A tryptophan sits in the loop that, with a neighbouring helix, forms this site on a phage tail assembly chaperone-like domain-containing protein from Moritella viscosa. The binder is a nanobody, numbered sequentially like the target. Structures and binding outcomes here are predictions, with no experimental measurements behind them.

Target: MQENNTNSELGYLDAEMANETKWSTVRVIRDAKLKATDWLVIKYMGSGESLPDAWKQYRSTLRDIPQSGVEPDAIVWPLKPAIS

Starting nanobody: QVQLVESGGGLVQAGGSLRLSCAASGNLRFALGMGWYRQTPGSQRELVATIGLSYGRIAGNTNYVDSVKGRFTISGDNAKNTVYLQMSSLKPEDTAVYYCNLEFYDGLTLELYDYWGQGTQVTVSS

Co-folded model of the target and the binder:
Amino acid sequence: MQENNTNSELGYLDAEMANETKWSTVRVIRDAKLKATDWLVIKYMGSGESLPDAWKQYRSTLRDIPQSGVEPDAIVWPLKPAIS
Amino acid sequence: QVQLVESGGGLVQAGGSLRLSCAASGNLRFALGMGWYRQTPGSQRELVATIGLSYGRIAGNTNYVDSVKGRFTISGDNAKNTVYLQMSSLKPEDTAVYYCNLEFYDGLTLELYDYWGQGTQVTVSS
């Protein structure tokens, strides 16, 4: 008797759908983190000063996360710099 | 909701050690990071150390303010949803109220939110 194993096909499609959902979540969180730094960008623009390099790097790392080549579950979020 | 419970503060002589603990409870799926901040009277709260989370699990990357590098270590225990701050070579200037922080992504408001513990006093005598 041959069992029809639909779980392997559904599991594969489920894995692809779940992965796409994970990336959608990553991008939304990345955008929220960038938005949370916008006040700092505006502050330095208003004073005519450059944004500190640590904050520039933090924002650049955030922007590049979707192109990092890591699986969404393996993403390690950059941490805010210890400076204000 | 998320709740943070800190413990481990106290009085210690300069050169001594303390270990702070922060146990997190509630829905931690979108917890993005945990850490420790400290505050002295009349000053703003200062980042001390943070550790990254991914989907509520400790991811292992860490960051420290320069004044504590080499002396303080942040770590975590996923089974207990707890982060620790091991403080060594303590100095009188480390005296402060230490607060646990959890950065959380709220999928309903699409905003980042910070949860804070109640604070634990660390006093380093000379």

Initially, nanobody L32, Y105 and L112 lie along the target helix, where E103 and E111 form salt bridges with target K33 and K35. Framework N61 and N63 hydrogen-bond to the target loop's backbone at W77 and K80.

The first step is G52W, at a CDR2 glycine that grazes target L79. Predicted affinity falls sharply. No reliable pose emerges, perhaps because there is no room for an indole.

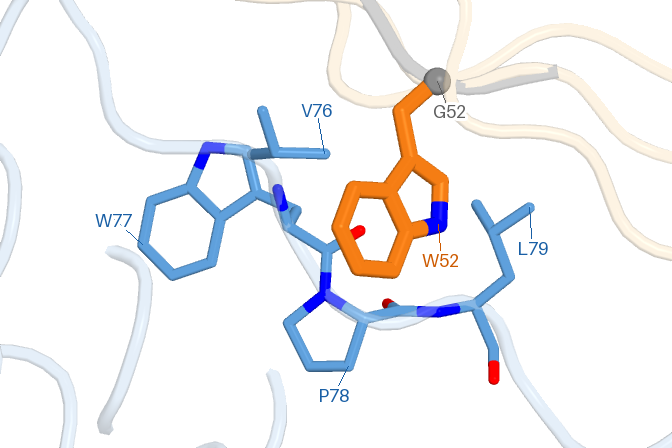
G52W overlaid on the earlier pose near target W77 and L79, with the old side chain gray, the new orange and target residues blue. Each close-up shows one of several predicted models, with close polar atoms joined by dashes; a bond that most other predictions lack is treated as absent in the text.

Y55F removes the hydroxyl from a CDR2 tyrosine resting against target D73. Predicted affinity rises, making this the current lead. The binder shifts: F55 meets target I29, while binder L32 gains target W77 and binder A59 gains target V76. The less polar ring probably suits the helix's aliphatic surface.

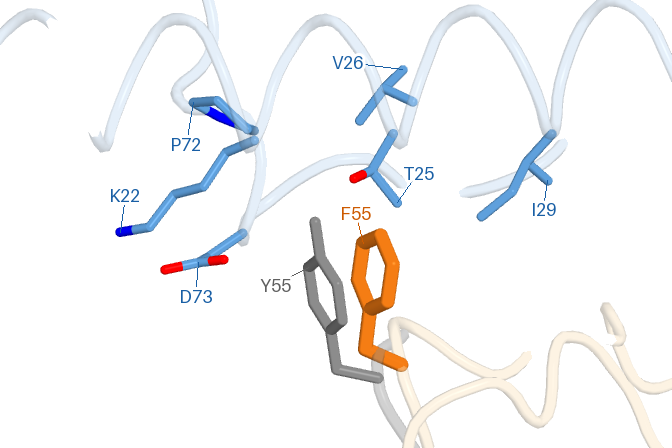
Y55F with target I29, P72 and D73.

Next come S54M, Y105L and L110I. The serine hydrogen-bonds to the backbone of target D73 and I75, the tyrosine covers target V28, I29 and A32, and the leucine brushes A32. Predicted affinity drops steeply. In a different pose, M54 has no lasting contact and the other replacements only skim the helix. Losing the hydroxyl and the ring could both matter.

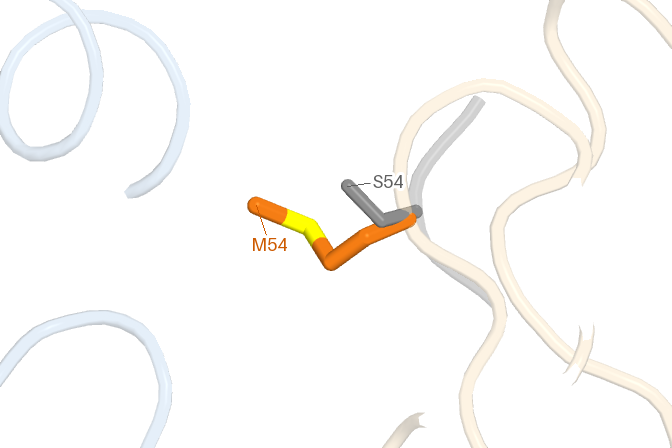
S54M, with the old binder overlaid on the new pose.

A59P replaces the CDR2 alanine against target V76. Predicted affinity falls. P59 leaves the target, the binder slides toward target L10 and Y12, and binder L32 loses target K33 and W77. Proline may constrain the loop unfavorably.

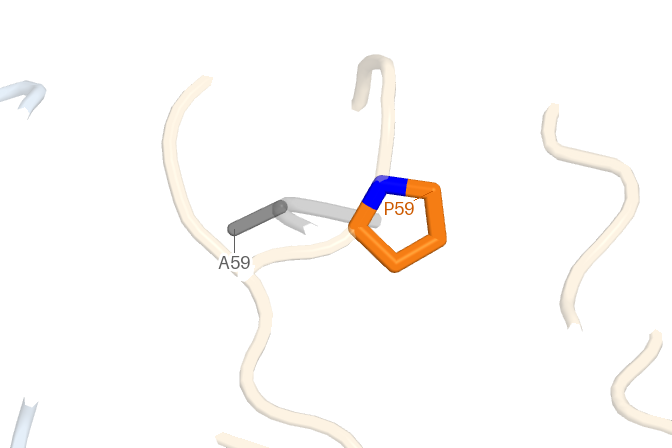
A59P, with the old binder overlaid on the new pose.

G52K, F55G and Y105F together alter the glycine near target L79, the ring on target I29 and the tyrosine across the helix. The fall in predicted affinity is large, and no dependable pose remains. Crowding at 52 would fit the first step, though no edit is isolated.

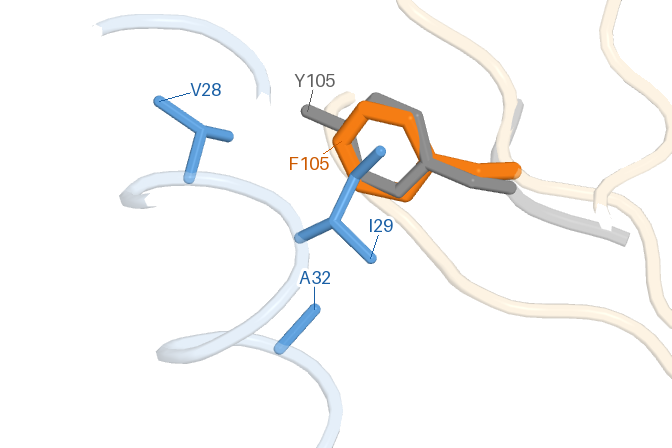
Y105F with target V28, I29 and A32.

The following step combines F30Y, L32H and F55Y. On the target, the old residues touch T25 (F30), I29, K33 and W77 (L32), and I29 (F55). Predicted affinity plunges. The complex cannot be placed reliably; added polarity against largely nonpolar surfaces is one possible cause.

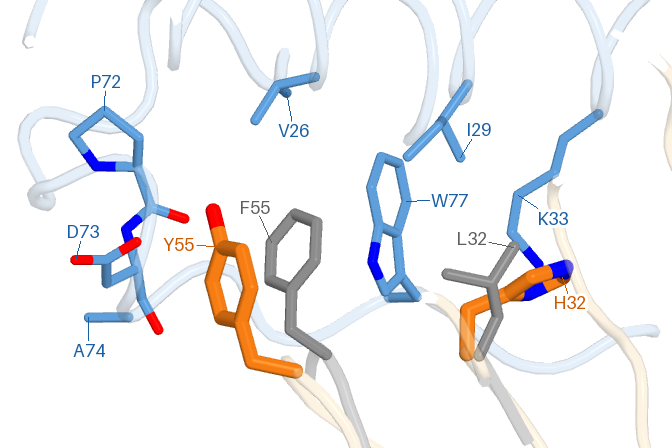
F55Y and L32H overlaid on the earlier pose near target I29, K33, D73 and W77.

F30Y, I51V and Y105L change the ring on target T25, an isoleucine grazing target L79 and the tyrosine over the helix. Again predicted affinity falls a long way. Y30 keeps T25, but V51 loses contact and L105 misses target A32. As the pose shifts, binder L32 and L47 lose contacts too. Leucine may cover too little helix at 105.

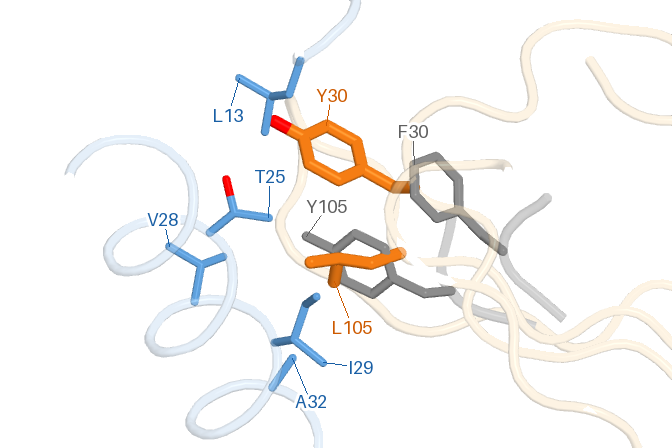
Y105L and F30Y with target T25, V28, I29 and A32.

L32R, S54D and F55V replace the leucine spanning target helix and loop, the serine bonded to the loop backbone, and the ring on target I29. Predicted affinity is far lower, with no trustworthy pose. Arginine could repel target K33, and aspartate is poorly suited to backbone carbonyls near acidic target D73.

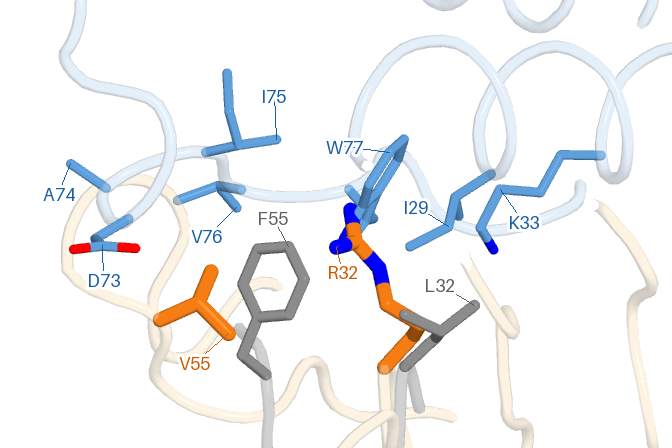
L32R and F55V overlaid on the earlier pose near target I29, K33 and W77.

Then come L53Y, Y105M and L112R, where binder L53 brushes target W77, Y105 covers the helix and L112 lies against target A32 and K33. A steep fall in predicted affinity follows. Without a settled pose the cause is uncertain, though this too puts positive charge near K33.

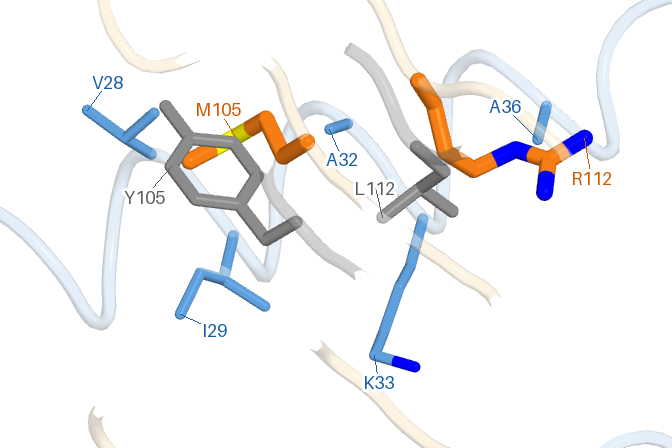
Y105M and L112R with target V28, I29, A32 and K33.

F30Y, T50N and L112F alter residues touching target T25, L79 (lightly), and A32 and K33, respectively. Predicted affinity falls heavily. Each replacement keeps those partners, but the shifted binder loses the L32 contact with target K33, the L47 contact with target A82 and the S54 bond to target I75. The damage seems indirect.

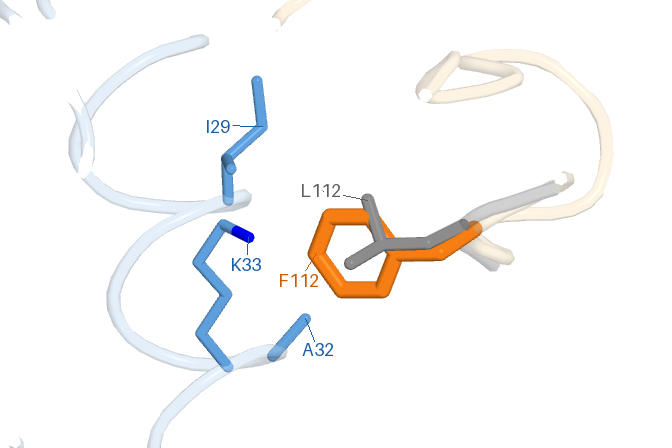
L112F near target I29, A32 and K33, with the old binder overlaid on the new pose.

S54N changes only the serine bonded to the backbone of target D73 and I75. Predicted affinity rises, and this becomes the current lead. Asparagine keeps those bonds, adds others to the target's P72 backbone and W77, and nestles against I75 and W77. Its longer amide, both donor and acceptor, probably fits the loop better. Binder F55 gains target T25, while A59 loses target V76.

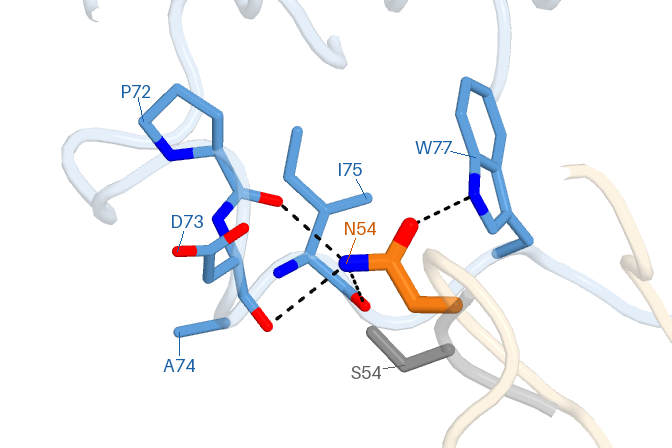
S54N with target P72, D73, I75 and W77.

G107I adds bulk at a CDR3 glycine with no lasting target contact. Predicted affinity holds steady, and the edit is not kept. Isoleucine finds no partner either, suggesting the position lies outside the interface.

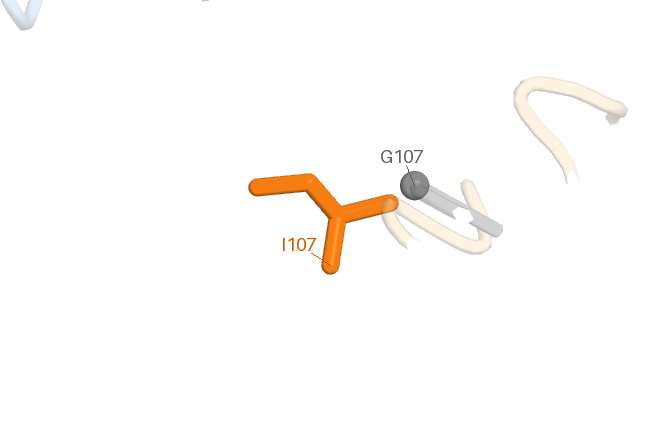
G107I in the nanobody's CDR3.

F30Y, G33A and Y105F involve the ring on target T25, a CDR1 glycine clear of the target, and the tyrosine on target V28, I29 and A32. Up goes predicted affinity, and all three edits enter the current lead. Both rings keep their partners, binder A33 just reaches target L79, and F55 loses T25. Phenylalanine may suit the nonpolar patch and alanine may steady CDR1, but credit cannot be divided. Both ring edits also appeared in losing combinations, so context matters.

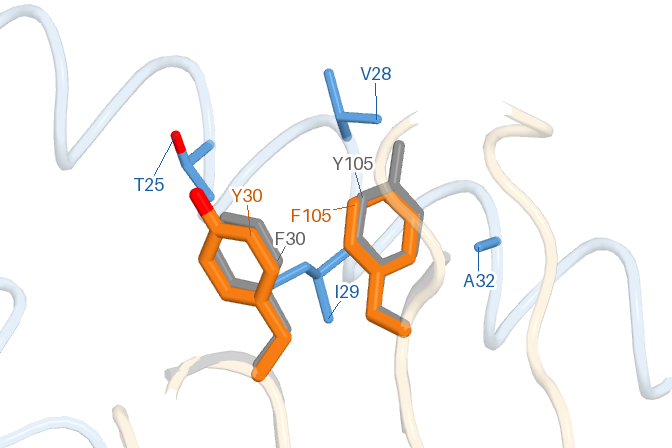
Y105F and F30Y with target T25, V28, I29 and A32.

L112F, now alone, enlarges the leucine against target A32 and K33. Predicted affinity declines. The ring keeps both partners, but binder L32 loses K33, as in the earlier combination containing this edit. The extra bulk may displace it.

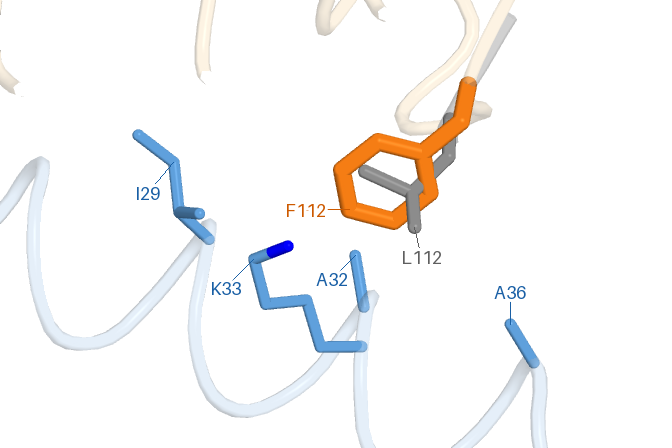
L112F with target A32, K33 and A36.

L53M swaps the leucine brushing target W77. Predicted affinity is essentially unchanged, so leucine stays. Methionine makes the same glancing contact, apparently too marginal to matter.

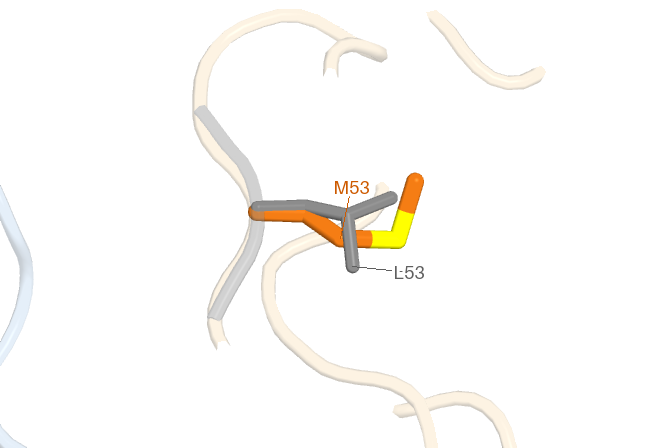
L53M in the nanobody's CDR2.

L53F, F105I and L112F change the residues beside target W77, across V28, I29 and A32, and against A32 and K33. Predicted affinity falls markedly. F53 still only grazes W77, and I105 retains just I29. F112 adds target A36, but binder E103 trades target K33 for K80, and binder L32 and L47 lose target W77 and A82. Reduced coverage at 105 plausibly compounds the cost of F112.

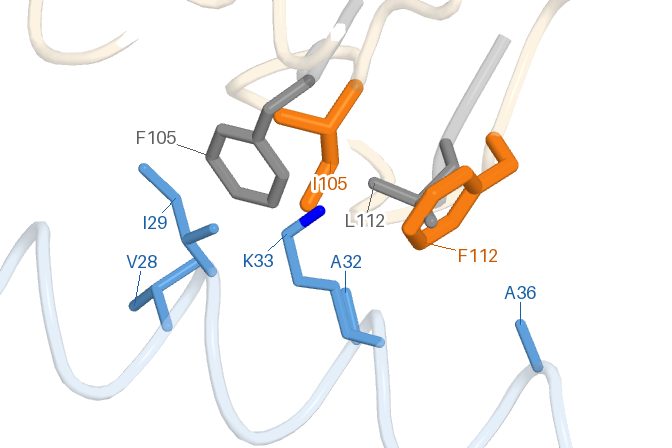
L112F and F105I with target V28, I29, A32, K33 and A36.

The best design carries F30Y, G33A, S54N, Y55F and Y105F. Its predicted affinity is far above the start's, and its interface is modelled with confidence.

Final nanobody: QVQLVESGGGLVQAGGSLRLSCAASGNLRYALAMGWYRQTPGSQRELVATIGLNFGRIAGNTNYVDSVKGRFTISGDNAKNTVYLQMSSLKPEDTAVYYCNLEFFDGLTLELYDYWGQGTQVTVSS

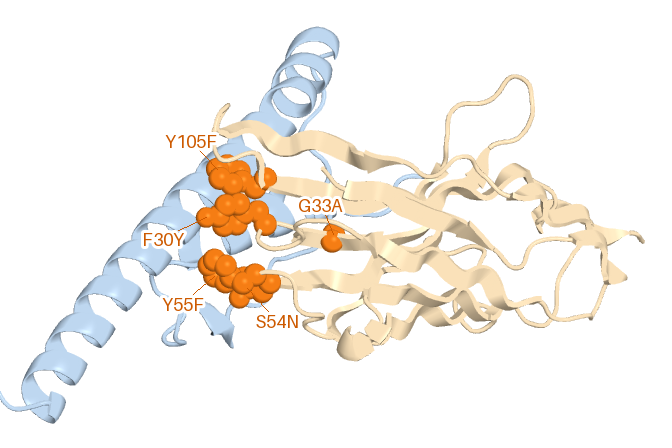
The final complex, target pale blue and nanobody pale orange, with side chains that differ from the start as orange spheres.

The predictions favor a binder that covers the target helix with mostly nonpolar side chains and hydrogen-bonds to the loop. On the helix, that means an aromatic ring at 105 over target V28, I29 and A32, another at 30 against target T25, and leucines at 32 and 112 around target K33. Phenylalanine is preferred to tyrosine at 55, which ends up against target V26 and P72. At the loop, asparagine at 54 has the clearest support, alongside the untested framework contacts of N61, N63 and L47. Binder E103 and E111, also unedited, complement the target's lysines.

The predictions argue against tryptophan at 52, proline at 59 and phenylalanine at 112. Charge at 32, 52, 54 or 112 and non-aromatic residues at 55 or 105 also look unfavorable, though these were tried only in combinations.